# Substitutions in a nanobody designed against an ABM domain-containing protein

The target is an ABM domain-containing protein from Pseudomonadota.

Target sequence: MILRIWRARSIGAGVERYGRHFQDRVVPDLRGRPGFLGATLSRRSVGDATELMVETRWASLDAIRAFAGEAAEAAVVEPEAREVLIDYDERVAHYEIVTEADAAPRAE

Starting nanobody, numbered sequentially along the chain: QVQLQESGGGLVQAGGSLRLSCAASGSVTSNNAMGWYRQAPGKQREFVAISLRLGTQYAGSVKGRFTISRDNAKNTVYLQMNSLEPEDTAVYYCNVSKKFKFYWGQGTQVTVSA

A model of the two together, with the target as the first chain:
Amino acid sequence: MILRIWRARSIGAGVERYGRHFQDRVVPDLRGRPGFLGATLSRRSVGDATELMVETRWASLDAIRAFAGEAAEAAVVEPEAREVLIDYDERVAHYEIVTEADAAPRAE
Amino acid sequence: QVQLQESGGGLVQAGGSLRLSCAASGSVTSNNAMGWYRQAPGKQREFVAISLRLGTQYAGSVKGRFTISRDNAKNTVYLQMNSLEPEDTAVYYCNVSKKFKFYWGQGTQVTVSA
Repeated sequence: MILRIWRARSIGAGVERYGRHFQDRVVPDLRGRPGFLGATLSRRSVGDATELMVETRWASLDAIRAFAGEAAEAAVVEPEAREVLIDYDERVAHYEIVTEADAAPRAE
Repeated sequence: QVQLQESGGGLVQAGGSLRLSCAASGSVTSNNAMGWYRQAPGKQREFVAISLRLGTQYAGSVKGRFTISRDNAKNTVYLQMNSLEPEDTAVYYCNVSKKFKFYWGQGTQVTVSA
């Protein structure tokens, strides 16, 4: 499994506008893609801005290439995101998941 | 490193106009958002206007009166301020966002007299 991490920054109402874009366009598009396993949008305050992080999980790098193209590290940034973000990664980070642990032991 | 040089501040009567300029140095490109913030005495710094990669945004209090524009060849952003009111009196700061860092100018004073 591969984590794909993309960071961005917004100001003012841009956080809420990106959140709507994420829910209304990004997530529905991803759900139809083979090998997509899930996504998280997170935020933190940084000075006068809000930093956003989108973390998507994928079954394989090949699934990511089918989504993002052969240059898998290139970010996929829609016009709607470019209209509300003051900064964002043009290249993403990919991590292979080595180990996961849950807060509680797995049940039956 | 990025340096920002603001100019164009001053004293103006209410209803008047001013044009602020901010020249950026270093490796600033059209992909770096540039904008304006302001801080009145005793208040927190507030957003005024920003030029994004695609489009512009304005604070509600200045929309229709202020216009941001950008000359990417000169790495310079402008703020045309029309119909100025005493409440617009503040130090105006230029801002650039680059590689997830904020760079601020020294500020330029705008004073609007009644």

Nothing here is measured in the lab: the structures are computed, and each effect is judged by how a prediction model rates the interface.

## CDR2 and the target helix around E83

Trial 1 changes the binder's L to T at position 52 and K to Y at position 101, and the predicted result is a large loss. In the starting design, L52 in CDR2 rests against target V84 and I86, while K101 in CDR3 only grazes target R9. The model cannot place the variant reliably, so its contacts are unknown. A polar hydroxyl may be unwelcome beside these nonpolar target residues, though the tyrosine could also be responsible. The starting design remains the running best.

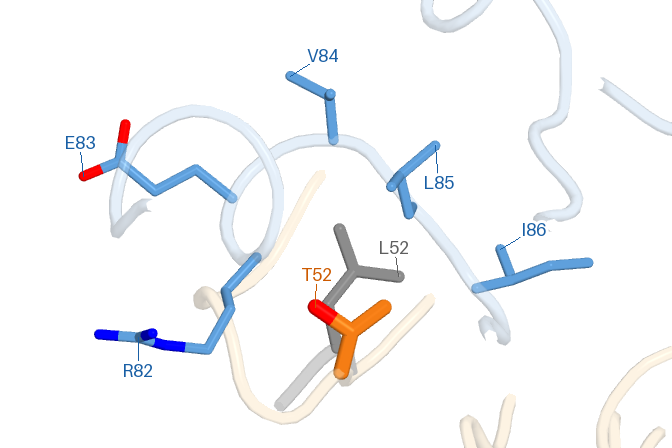
L to T at position 52, overlaid on the earlier design's pose, with the old side chain in gray, the new one in orange and target residues R82 to I86 in blue. Only one of the repeated predictions is pictured each time, with dashes for its possible hydrogen bonds; some don't hold up in repeat predictions, and the text doesn't count them.

Trial 2 combines L to D at position 54 with Q to H at position 57. The pair is predicted to diminish binding greatly and is dropped. Binder L54 lies against target P79, R82 and E83, and binder Q57 hydrogen bonds to the backbone of E83. The variant has no dependable pose. Aspartate would replace a nonpolar surface with a negative charge near acidic E83, a plausible cost that cannot be separated from the histidine's effect.

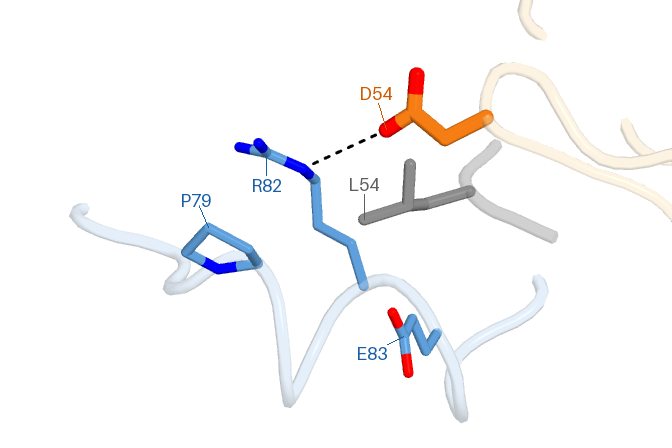
L to D at position 54, beside target P79, R82 and E83.

Trial 3 makes a single substitution, L to V at position 52, which is predicted to boost binding. Where leucine meets target V84 and I86, valine meets E83, L85 and I86, and binder Q57 now hydrogen bonds to the backbone of target V84. A shorter side chain that is still nonpolar may let CDR2 settle more snugly. Valine resembles threonine in shape, which suggests that the difficulty in trial 1 is the hydroxyl or the accompanying tyrosine. V52 enters the running best.

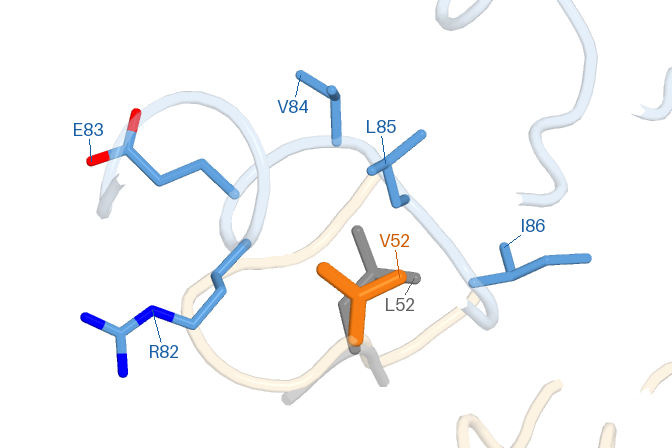
L to V at position 52, with target residues R82 to I86.

## The CDR loops around the target's I86 strand

Trial 4 introduces Q to M at position 57 and F to R at position 100, for a large predicted gain. Binder M57 trades glutamine's backbone hydrogen bond for packing against target V84. Binder F100 spreads across target R7 to R9 and D87 to D89, with backbone hydrogen bonds to R9 and D87. R100 keeps contact with R7 and D87 and forms salt bridges to D87 and D89, although it comes close to the like charge of R9.

Elsewhere, binder Y37 gains a hydrogen bond to the backbone of target D48. Binder I50 and S97 lose their packing against target I11 and I86, respectively, and binder K99 loses its backbone hydrogen bond to target D87. Charge pairing and the new nonpolar contact plausibly outweigh these losses, but neither substitution can be credited alone. Both are carried forward.

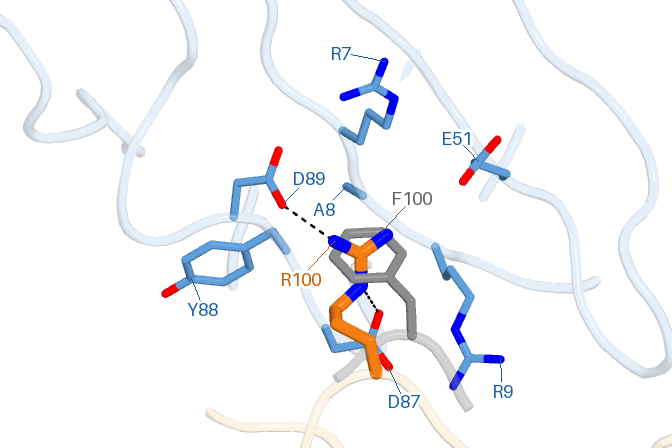
F to R at position 100, among target residues including R7, R9, D87 and D89.

With A to S at position 33 and S to G at position 97, the trial 5 variant is far less likely to bind, by the model. In the running best, A33 in CDR1 touches target I86 and S97 hydrogen bonds to target D87. No reliable complex emerges for the variant. Serine would bring polarity to a nonpolar contact, while glycine removes a hydroxyl and may loosen CDR3. Either could matter, and neither is kept.

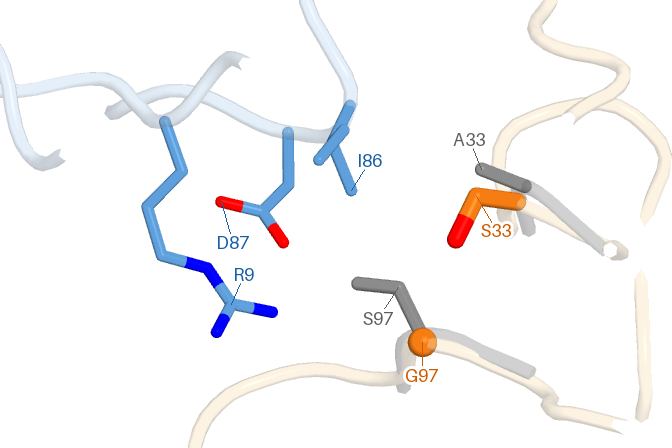
S to G at position 97 and A to S at position 33, overlaid on the earlier design's pose near target R9, I86 and D87.

Trial 6 changes only F to H at position 102, and predicted binding diminishes sharply. Binder F102 sits against target D48 and I86, whereas the histidine variant cannot be positioned with confidence. Histidine retains a flat ring but is smaller and more polar, so the site appears to depend on phenylalanine's hydrophobic surface. The running best keeps F102.

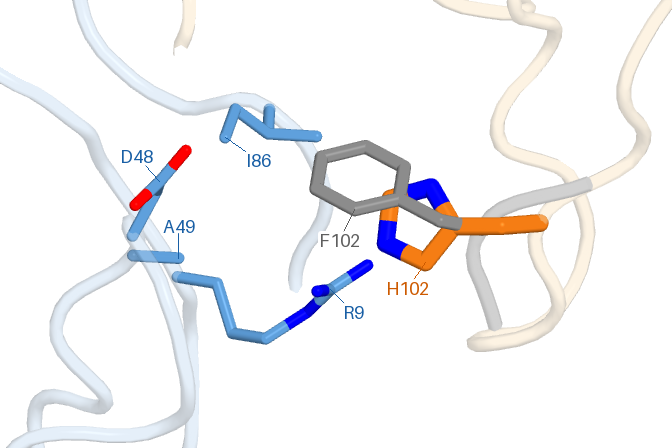
F to H at position 102, with target R9, D48, A49 and I86.

In trial 7, M to R at position 57 and R to W at position 100 together give a large predicted loss. They replace the methionine that contacts target V84 and the arginine that pairs with target D87 and D89, and the resulting pose is uncertain. Tryptophan cannot form those salt bridges, and a charge at binder position 57 may suit V84 poorly. Both substitutions are discarded.

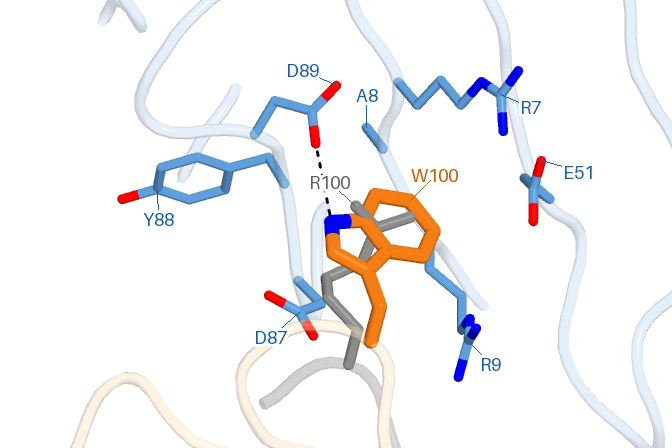
R to W at position 100, near target R7, R9, D87 and D89.

Trial 8 pairs A to I at position 33 with G to Q at position 55. By the model, this design is much less likely to bind, and the running best stands. Binder A33 already reaches target I86 with just a methyl group, so isoleucine may crowd the site. Binder G55 only brushes target R82 and E83, but its backbone freedom may help CDR2 turn. Without a trustworthy pose, both explanations remain conjecture.

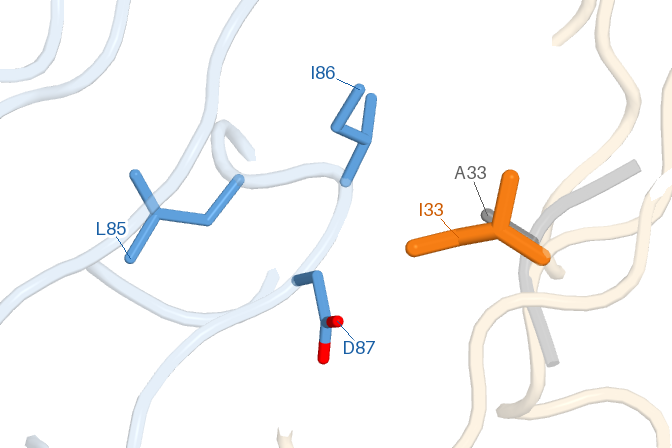
A to I at position 33, beside target L85, I86 and D87.

Trial 9 tests M to A at position 57 alone, which is predicted to diminish binding greatly. Methionine lies against target V84, and the alanine variant finds no convincing placement. A methyl group is probably too short to maintain the contact, suggesting that this position needs reach as well as nonpolar character. The alanine is not retained.

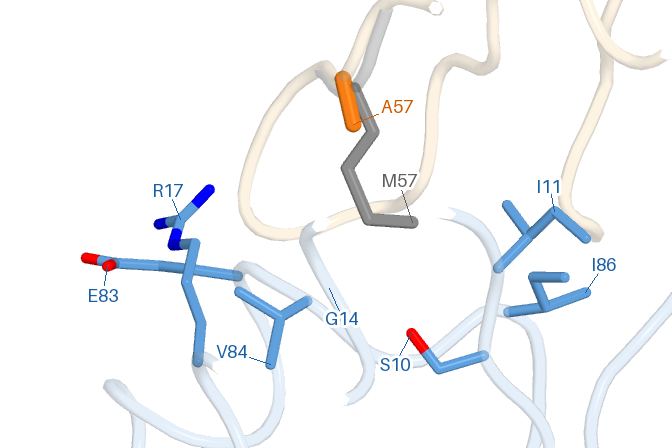
M to A at position 57, overlaid on the earlier design's pose near target I11, G14, R17 and V84.

Trial 10 brings R to E at position 53 and M to L at position 57, and the outcome is a predicted gain. Binder R53 forms a salt bridge with target E90. E53 instead lies against target R82 and pairs with its charge, while preserving a hydrogen bond to target Y88. Binder L57 maintains the contact with target V84 and adds one with G14. The new charge partner, the fit of the branched leucine, or both may explain the gain. E53 and L57 join the running best.

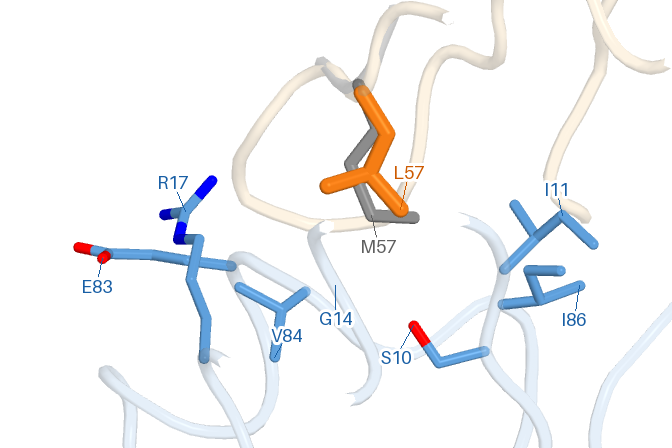
M to L at position 57, among target residues including G14 and V84.

Trial 11 substitutes V to I at position 52 and R to E at position 100, with a large predicted loss. In the running best, V52 nestles against target E83, L85 and I86, and R100 forms salt bridges with target E51 as well as D87 and D89. The variant's contacts cannot be assigned reliably. Glutamate would probably be repelled by that acidic cluster, and whether isoleucine adds a cost is unresolved. Neither substitution is adopted.

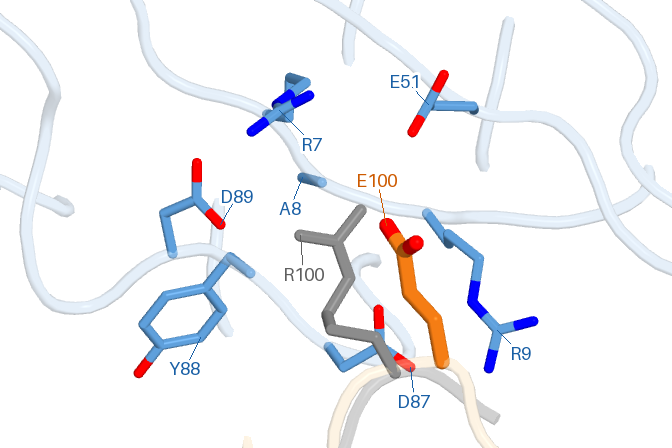
R to E at position 100, overlaid on the earlier design's pose beside target E51, D87 and D89.

Trial 12 joins G to L at position 55 with F to S at position 102, leaving a design that the model considers far less likely to bind. Its pose is unresolved, but serine lacks the ring that rests on target D48 and I86, so the result is consistent with trial 6. Leucine could also disturb CDR2 where glycine skims target R82 and E83. The running best is unchanged.

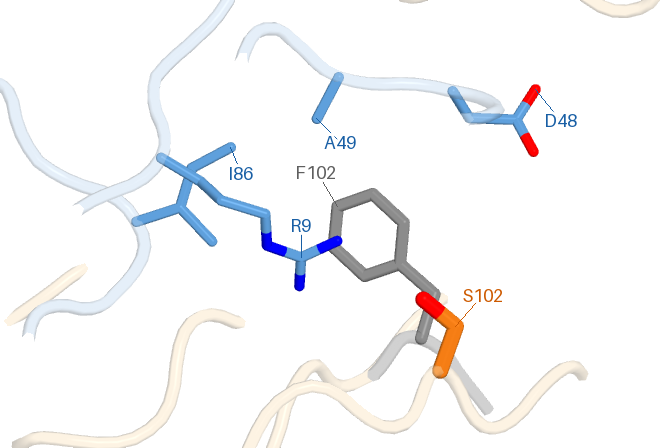
F to S at position 102, overlaid on the earlier design's pose with target R9, D48, A49 and I86.

## The target's charged patches and their neighbors

In trial 13, G to E at position 55 and R to Q at position 100 are predicted to diminish binding severely. Glutamine is long and polar but lacks the charge with which binder R100 engages target E51, D87 and D89. Glutamate at position 55 would also add bulk and charge near target R82 and E83. The model offers no firm pose, the two effects are not separated, and the pair is set aside.

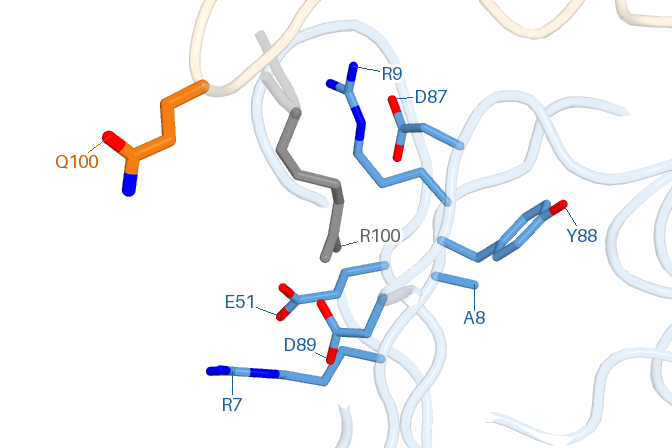
R to Q at position 100, overlaid on the earlier design's pose near target R7, E51, D87 and D89.

Trial 14 makes the substitution R to E at position 100 by itself. The predicted loss is large. The salt bridges to target E51, D87 and D89 disappear, and the glutamate finds no consistent partner on the target. Binder S97 also loses its hydrogen bond to D87, while binder I50 regains contact with target I11. This single substitution supports the inference that the acidic patch favors a positive charge over a negative one, and it could account for trial 11 without any penalty from isoleucine. R100 stays.

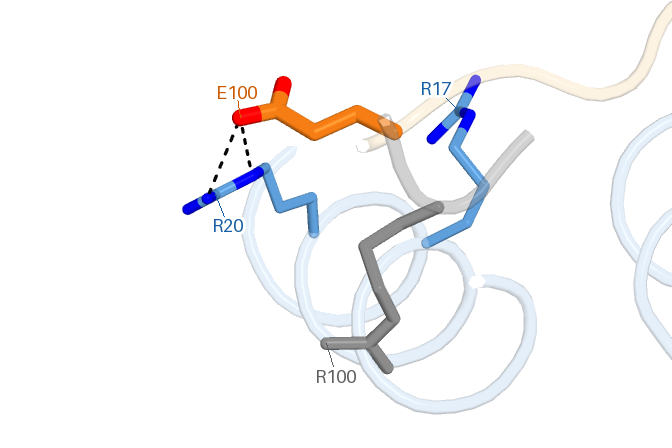
R to E at position 100, with the old binder overlaid on the new pose and target R17 and R20 drawn.

Trial 15 changes E to G at position 53 and K to D at position 101, making binding much less likely by the model. No dependable arrangement is found. Glycine removes the side chain that pairs with target R82, at a position that also hydrogen bonds to target Y88. Binder K101 has only marginal contact with target R9, so the contacts say little about reversing its charge. Neither substitution is carried forward.

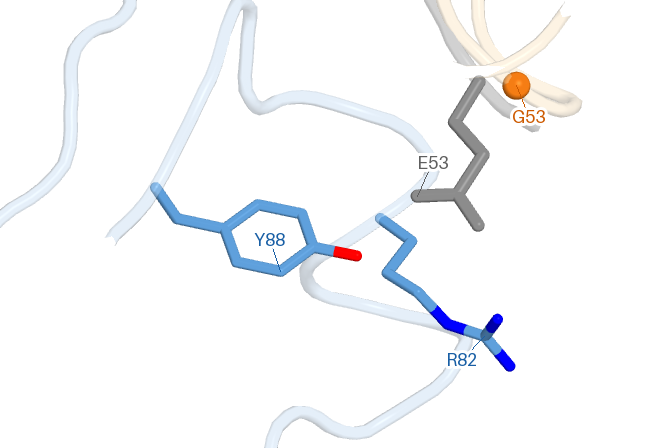
E to G at position 53, overlaid on the earlier design's pose beside target R82 and Y88.

Trial 16 combines A to Q at position 33 with K to W at position 101 and gives a large predicted loss, so the running best holds. Glutamine may be too large or too polar for the spot where alanine meets target I86. Tryptophan adds a bulky ring where lysine scarcely reaches target R9. The variant's placement is too uncertain to show which matters more.

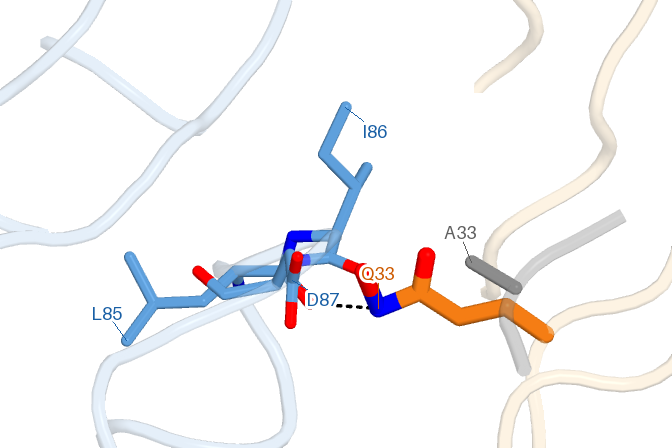
A to Q at position 33, with target L85, I86 and D87.

## The whole interface

The overall best design comes from trial 10 and is, by the model, far more likely to bind than the start. It carries L to V at position 52, R to E at position 53, Q to L at position 57 and F to R at position 100.

Final sequence: QVQLQESGGGLVQAGGSLRLSCAASGSVTSNNAMGWYRQAPGKQREFVAISVELGTLYAGSVKGRFTISRDNAKNTVYLQMNSLEPEDTAVYYCNVSKKRKFYWGQGTQVTVSA

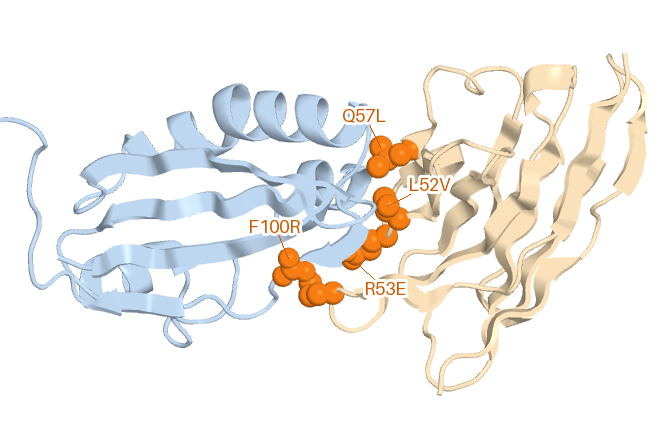
The whole final complex, with the target in pale blue, the binder in pale orange and the side chains that differ from the start as orange spheres.

The predictions favor a nonpolar center around target I86, supplied by binder A33, I50, V52 and F102. Single substitutions support valine over leucine at position 52 and phenylalanine over histidine at position 102. Nearby, binder L54 covers target P79, R82 and E83, and binder F47 meets target I11. Position 57 does best with a hydrophobic side chain long enough to reach target V84, such as leucine or methionine.

Around this center, the favored design matches the target's local charges. Binder R100 faces target E51, D87 and D89, and binder E53 faces target R82, although each arrives alongside a substitution at position 57. Binder S97 hydrogen bonds to target R9 and D87, and framework residues Y37, R45 and W104 gather around target D48.

The predictions argue most directly against glutamate at binder position 100, alanine at 57 and histidine at 102. They also suggest caution with larger or polar residues at 33, an acid at 54, glycine at 53 or 97, and replacements for G55 or K101, though that evidence comes entirely from paired substitutions.